Side-chain changes in a nanobody designed against a DUF4440 domain-containing protein

The target is a DUF4440 domain-containing protein from unclassified Acidobacteriota.

Target sequence: MLTAKRAAVASTLLILGFITGLGARLPGQGKRDPTLEQLAREFAAAYTARDASKVAAFYADRAVVMPPDMPMVQGRENIEAYYLQGFAQSEGTLRLQPMESVIAGSSAYEAGTSSLVSVRGTGESAGKYVVVYERVRNEWKIVYDIFNNDPPVSR

Starting nanobody sequence: QVQLQESGGGLVQAGGSLRLSCAASGSNFPINRFDWDRQAPGKQRELVATITYGGFTKYADSVKGRFTISRDNAKNTVYLQMNSLKPEDTAVYYCNAERYVYYFDLLEYWGQGTQVTVSS

Co-folded model of the target and the binder:
């Protein structure tokens, strides 16, 4: 009885400490890591330049991109081909706004919002994303990348 | 560059059937969504049917039960089977395609349209 109560109290304290720690790290309330924010800016710049090779270089060899309403695009070579084909016909400035980025050892993630502003500045599209990074030879590389759009104006 | 080629329109008597096709060329990646729109003389263009890559479909109330949208993802081609045609279905039918690049970069394409005429 006393041992079970002490174990329950110890478990409660660990749970409270964990809950308090977890509460401090809730999505949207965590810090934005400067290194990951710089990578997001560099990615957005390469995307805006429509440089498919440079965009693909942010991905690990075995990375996966998960666009809405189509199959996953697997592997850096396929990801580069995917971007190259789309870039032939797209325009505008990509903006990424990280909400939260977290480094946990050799892994990291970032969640945020995105927008695409036309070259004339008259239109803006919006979406959201989560990317997962792994550290590869002292560099952060994207291994999973999922995004989807906010709903467009009704048709 | 993606281009859309519509076919299958024509003249048909009321109660008849037609099958429209729209092939998307110039893309090695799937079209995320196809729509069929139509525009009758003196009327605004309206959405007739939509289909996503995963097979979600939506129809205008006026065509439910008579029209069926389908797609062949290997050919990047969308179809509209139109059965039990009525004179009010007379319109130019337009194919529309949407494809994502990445990060909300949406590309939209339109066909030139194909005429459907339903005589009474």
């Amino acid at each position: 009885m006393l041992t079970a109560k002490r174990a329950a109290v110890a478990s409660t304290l660990l749970i409270l400490g964990f809950i308090t720690g977890l509460g401090a790290r809730l999505p949207g309330q965590g810090k934005r890591d400067p290194t990951l924010e710089q990578l997001a800016r560099e990615f957005a710049a390469a995307y805006t330049a429509r440089d498919a090779s440079k965009v693909a270089a942010f991905y690990a060899d075995r990375a996966v991109v998960m666009p809405p309403d189509m199959p996953m695009v697997q592997g850096r070579e396929n990801i580069e081909a995917y971007y190259l084909q789309g870039f032939a016909q797209s325009e505008g400035t990509l903006r990424l706004q990280p909400m939260e980025s977290v480094i946990a050892g050799s892994s990291a993630y970032e969640a945020g919002t995105s927008s695409l502003v036309s070259v004339r500045g008259t239109g803006e599209s919006a979406g959201k994303y989560v990317v997962v990074y792994e550290r590869v030879r002292n560099e952060w590389k994207i291994v999973y990348d999922i995004f989807n759009n906010d709903p467009p104006v009704s048709r | 560059q993606v281009q859309l080629q519509e076919s299958g329109g024509g003249l048909v008597q009321a109660g008849g059937s037609l099958r429209l096709s729209c092939a998307a060329s110039g893309s090695n990646f799937p079209i995320n969504r196809f729509d069929w729109d139509r525009q009758a003389p003196g009327k605004q263009r309206e959405l007739v049917a939509t289909i996503t890559y995963g097979g979600f479909t939506k129809y205008a109330d006026s065509v439910k039960g008579r029209f069926t949208i389908s797609r062949d993802n290997a050919k990047n081609t969308v179809y509209l089977q139109m059965n039990s045609l009525k004179p009010e279905d007379t319109a130019v039918y337009y194919c529309n395609a949407e494809r994502y690049v990445y990060y909300f970069d949406l590309l939209e394409y339109w066909g030139q349209g194909t005429q459907v005429t339903v005589s009474s």

All structures and effects on binding described here are computed, not measured.

Trial 1 makes the change R99→Q in the binder's CDR3, and predicted affinity stays about the same. R99 rests against target Q85, whereas the glutamine hydrogen-bonds to it; meanwhile the backbone of binder N28 loses its bond to Q85. A neutral polar side chain appears able to stand in for the charged one. The starting design remains the current lead.

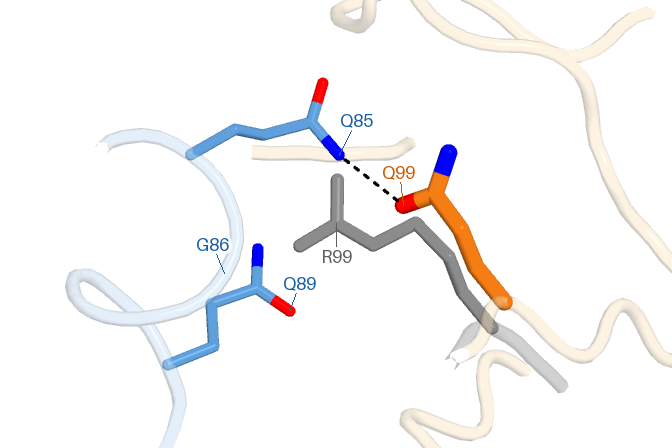
R99→Q is shown with target Q85, G86 and Q89, with the old side chain in gray, the new one in orange and target residues in blue. The close-ups each come from a single predicted structure, whose polar contacts are dashed; the discussion ignores those that don't recur across predictions.

Trial 2 introduces R33→K in CDR1, with no appreciable effect on predicted affinity. R33 lies near the similarly charged target R155, while the lysine has no persistent contact with the target. Binder F104 gains packing against target G127 and N148 but loses its backbone hydrogen bond to N149. Lysine keeps the positive charge, which may limit any relief from repulsion. The change is not kept.

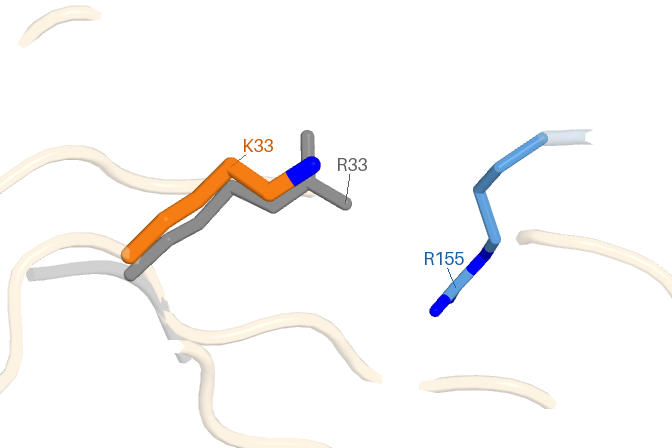
R33→K is shown with target R155.

In trial 3, Y102→S in CDR3 leaves predicted affinity level. The tyrosine packs among target F43, Y47, Y83, D145 and F147 and hydrogen-bonds to D145. Serine gives up F43 and D145, retains the other packing and the backbone bond to Y47, and adds a hydrogen bond to Y83. Binder P30, R99 and V101 pick up contacts with target P71, Y82 and Y83, respectively. These gains may offset the missing ring, suggesting that this aromatic pocket need not be filled. The current lead is unchanged.

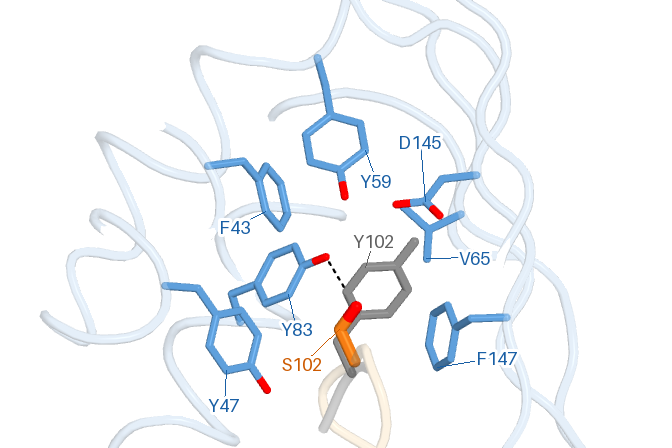
Y102→S is shown among target F43, Y47, Y83, D145 and F147.

Trial 4 tests R99→A in CDR3, and predicted affinity falls. The variant cannot be placed reliably on the target, so its contacts are unknown. Since arginine and glutamine both reach target Q85 and perform alike, alanine may simply be too short to support this part of the interface. R99 stays.

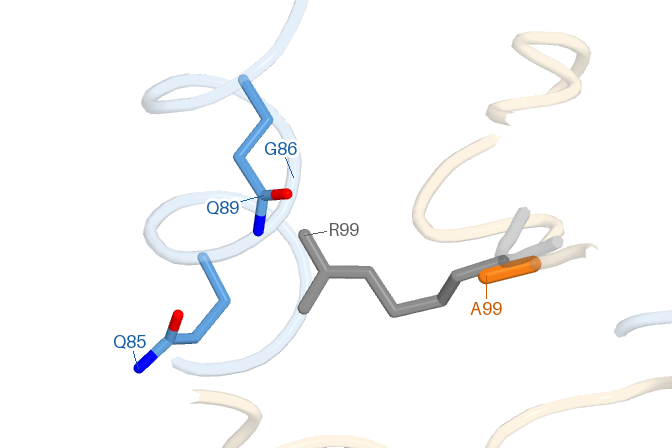
R99→A is shown with target Q85, G86 and Q89.

With T52→A in CDR2, trial 5 yields essentially the same predicted affinity. The threonine only grazes target D69, and alanine makes no lasting contact. Elsewhere, binder R99 gains packing and a hydrogen bond with target Y82, while binder F29 loses contact with target Q85. The threonine side chain seems to contribute little, and the change is not carried forward.

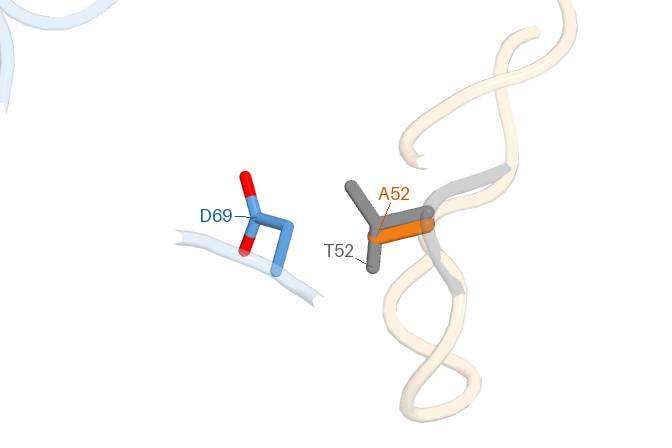
T52→A is shown with target D69.

Trial 6 makes S27→T in CDR1, and predicted affinity holds steady. Both residues carry a hydroxyl and both hydrogen-bond to target Q85, so the added methyl group appears to be tolerated without benefit. Binder F104 gains contact with target G127, while binder N28 loses its bond to Q85 and binder D35 its packing against target R155. The current lead retains serine.

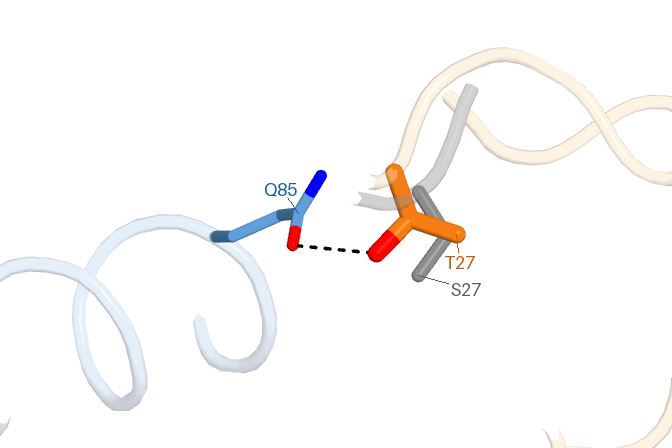
S27→T is shown with target Q85.

Trial 7 places L107→S in CDR3. Predicted affinity falls. The leucine lies against target Q89 and S90, where a helix gives way to a loop, and no dependable binding arrangement emerges for the variant. A small polar residue probably cannot replace the leucine's nonpolar surface, and the change is discarded.

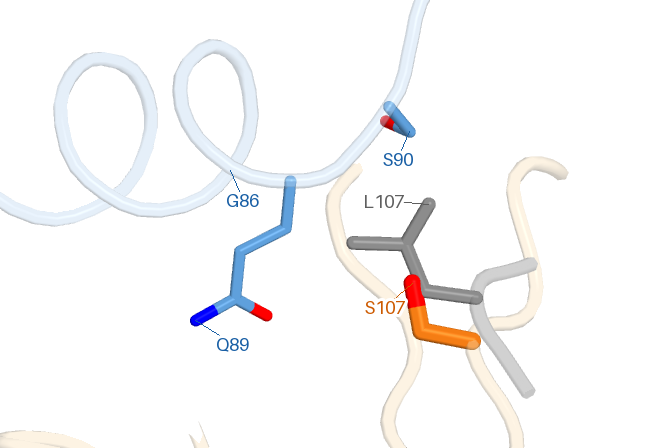
L107→S is shown with target G86, Q89 and S90.

Trial 8 tries L107→Y at the same position, and predicted affinity again falls. The modelled complex is too uncertain to show what becomes of the contacts with target Q89 and S90. As both a smaller and a larger residue do worse, the site seems to suit a medium-sized aliphatic side chain. L107 is retained.

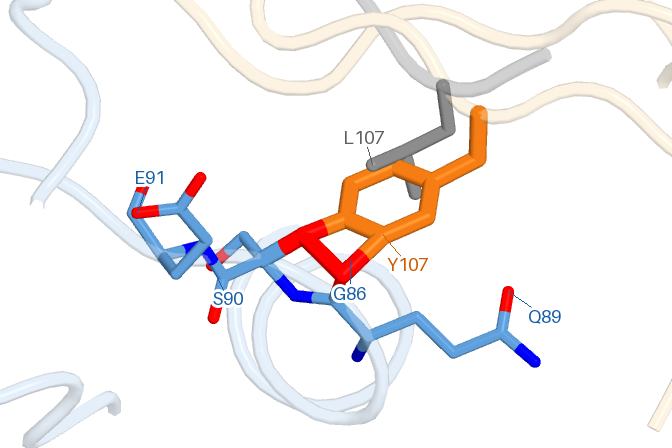
L107→Y is shown with target G86, Q89, S90 and E91.

Trial 9 combines G26→L + N28→S + Y102→W across CDR1 and CDR3, and predicted affinity scarcely moves. L26 preserves the glycine's backbone hydrogen bond to target Q85, whereas S28 loses the corresponding bond and only brushes that residue. W102 extends the tyrosine's packing to target Y59, V65 and Y82 but no longer hydrogen-bonds to D145, which bonds to binder Y103 instead. Binder F104 also loses its backbone bond to target N149. Filling the pocket more fully thus brings no net gain in this combination, although the individual effects cannot be separated. None of the changes is kept.

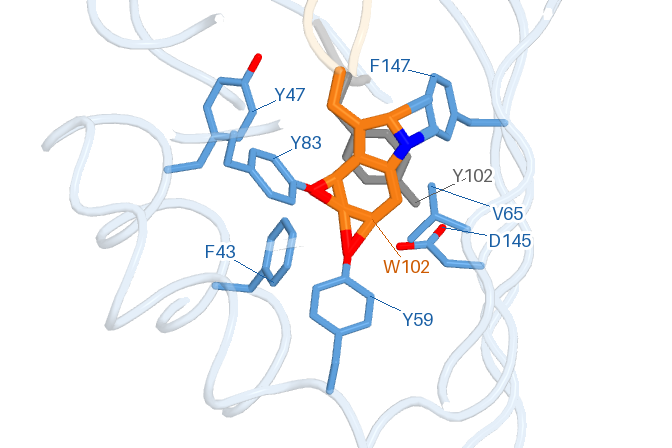
Y102→W is shown among target F43, Y47, Y59, V65, Y83, D145 and F147.

Trial 10 combines R99→Q + V101→L + Y103→P, all in CDR3, and predicted affinity rises. Q99 makes only glancing contact with target Q85, against which the arginine packs. L101 keeps the valine's contacts with target Y47, G86 and F87 and adds packing against Y82 and Y83, though the backbone bond to Y82 is lost. Y103 spreads over target L94, L96, S114, Y129 and F147, whereas proline just skims S114, F147 and N149. Binder Q1, in the framework, gains a hydrogen bond to target Q89.

The longer leucine may fit the aromatic helical surface better, and proline may restrict the loop to a useful shape. Neither can be credited individually, and R99→Q is neutral when tested alone. The variant becomes the current lead with all three changes.

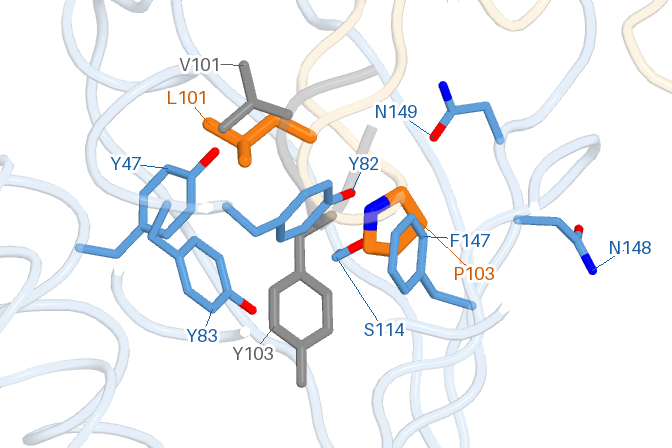
Y103→P and V101→L are shown with target Y47, Y82, Y83, S114, F147 and N149.

In trial 11, CDR1 receives F29→Y + P30→R + D35→Q, and predicted affinity falls sharply. In the current lead, F29 sits against target V73, A81, Y82 and Q85, P30 rests on target M70, and D35 forms a salt bridge with target R155. The variant has no trustworthy placement. Plausible costs are a hydroxyl added to a largely nonpolar contact, a long charged residue beside the methionine and removal of the charge pair, but the trial does not distinguish among them. All three changes are dropped.

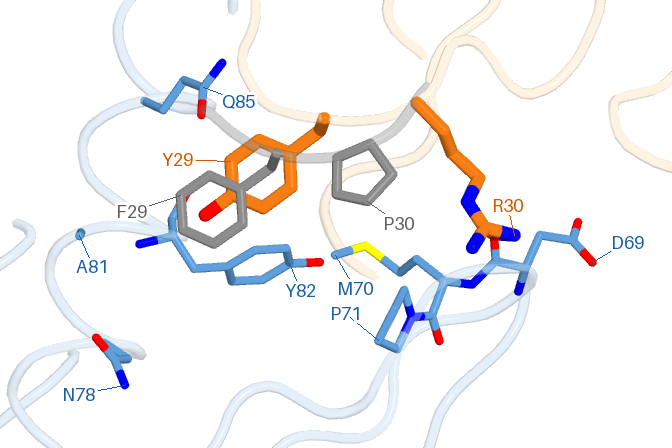
F29→Y and P30→R are shown with target M70, P71, A81, Y82 and Q85.

Trial 12 makes Y102→G in CDR3. Predicted affinity rises. The tyrosine's packing against target F43, Y83, D145 and F147 disappears, along with its hydrogen bond to D145, and glycine instead bonds through its backbone to target Y82. Binder Y100 gains packing against target F147 and N149, binder L101 trades target Y83 and F87 for Q85, and binder Q1 loses its bond to target Q89.

The contacts alone do not explain the gain. Glycine permits backbone angles that other residues disfavor, which may help the loop turn next to P103. The neutral trials with serine and tryptophan agree that pocket filling is not decisive, although neither includes that proline. G102 joins the current lead.

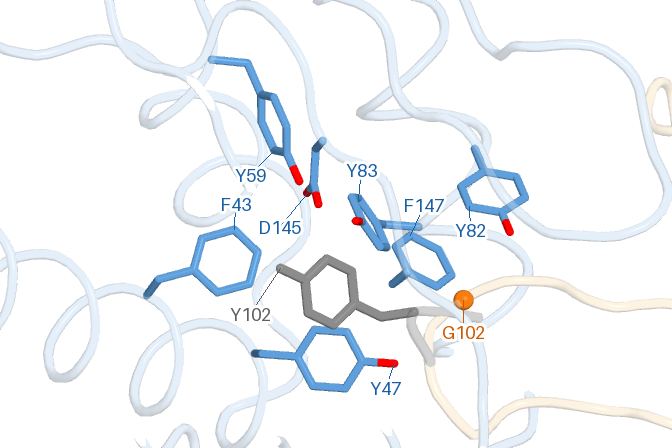
Y102→G is shown among target F43, Y47, Y82, Y83, D145 and F147.

Trial 13 introduces F104→P in CDR3, and predicted affinity rises sharply. In the current lead, the phenylalanine contacts target L94 and S114. Proline lies across the target's strand residues S114, S115, L116, S125 and A126 and makes a backbone hydrogen bond to N149. Binder L101 regains its backbone bond to target Y82, and binder Y53 gains one to target D69. The compact ring probably sits closer to the sheet, and consecutive prolines may hold the backbone in a shape suited to hydrogen bonding. This variant becomes the current lead.

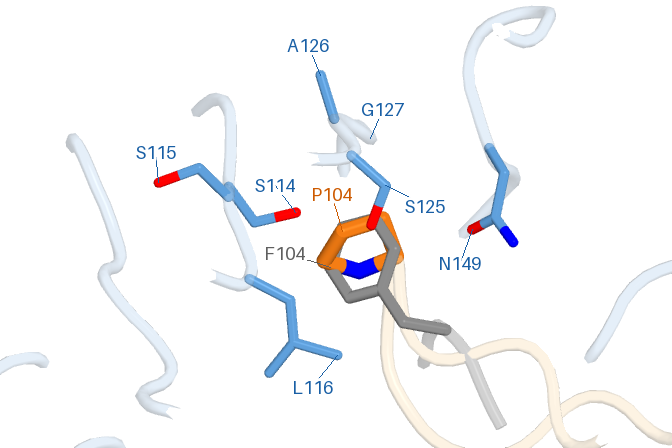
F104→P is shown with target S114, S115, L116, S125, A126 and N149.

Trial 14 applies S27→R + T52→V + Y53→I to CDR1 and CDR2, and predicted affinity falls steeply. Beforehand, S27 hydrogen-bonds to target Q85, T52 lightly touches target D69, and Y53 covers target D69, M70 and P71 while bonding to D69 through its backbone. The variant's position on the target is unresolved. Branched isoleucine may be a poor substitute for a flat ring, and arginine may not fit where serine and threonine do. The earlier tolerance of alanine makes position 52 a less obvious cause, but no change is isolated and none is kept.

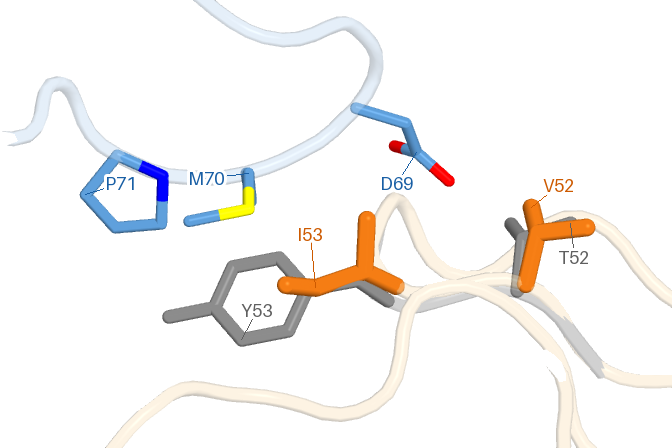
Y53→I and T52→V are shown with target D69, M70 and P71, with the variant superimposed on the earlier design's pose.

Trial 15 returns to R33→K in CDR1, now alongside the remodelled CDR3, and predicted affinity is about unchanged. Neither arginine nor lysine engages the target consistently, which fits the neutral result in trial 2. R33 stays.

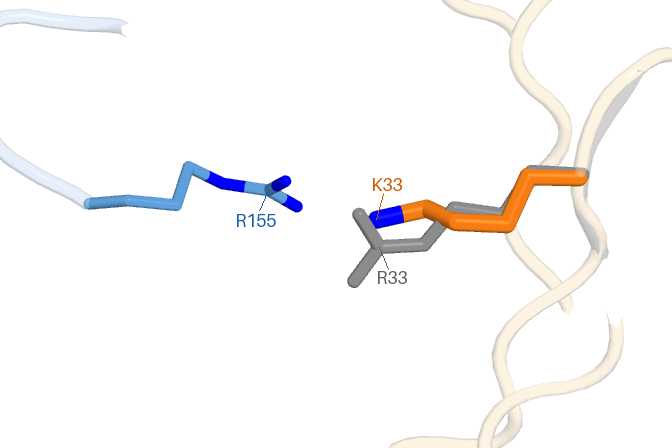
R33→K is shown with target R155.

The best design overall is that of trial 13, carrying R99→Q + V101→L + Y102→G + Y103→P + F104→P. Its predicted affinity is far above that of the starting nanobody, and its interface is modelled with confidence.

Final nanobody sequence: QVQLQESGGGLVQAGGSLRLSCAASGSNFPINRFDWDRQAPGKQRELVATITYGGFTKYADSVKGRFTISRDNAKNTVYLQMNSLKPEDTAVYYCNAEQYLGPPDLLEYWGQGTQVTVSS

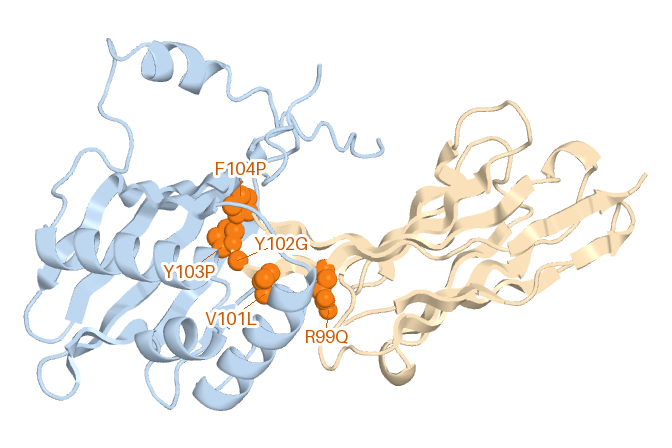
The whole final complex is shown with the target in pale blue, the binder in pale orange and the side chains that differ from the start as orange spheres.

Against this target, the predictions favor a CDR3 with a compact glycine-proline-proline segment at positions 102 to 104 over a run of large aromatic residues. In the final model, the backbones of these residues hydrogen-bond to target Y47, S114 and N149, respectively, and P104 gives the largest gain attributable to a single change. Around this segment, aromatic Y100 meets target P68 and N149, aliphatic L101 packs among target Y47, Y82, Y83, G86 and F87, and L107 covers target G86, Q89 and S90. Acidic D105 pairs with target R50 and hydrogen-bonds to Y47 and S90, although neither it nor Y100 is varied in these trials.

Outside CDR3, the predictions favor keeping a small hydroxyl residue at binder position 27 for target Q85, F29 against the target helix bearing A81 and Y82, and P30 and Y53 on the target loop around M70. Support for the last three comes from their contacts and from combined changes only. Lysine at binder position 33 and alanine at 52 make little difference. The predictions disfavor shortening position 99 to alanine, replacing L107 with serine or tyrosine, and the combinations F29→Y + P30→R + D35→Q and S27→R + T52→V + Y53→I.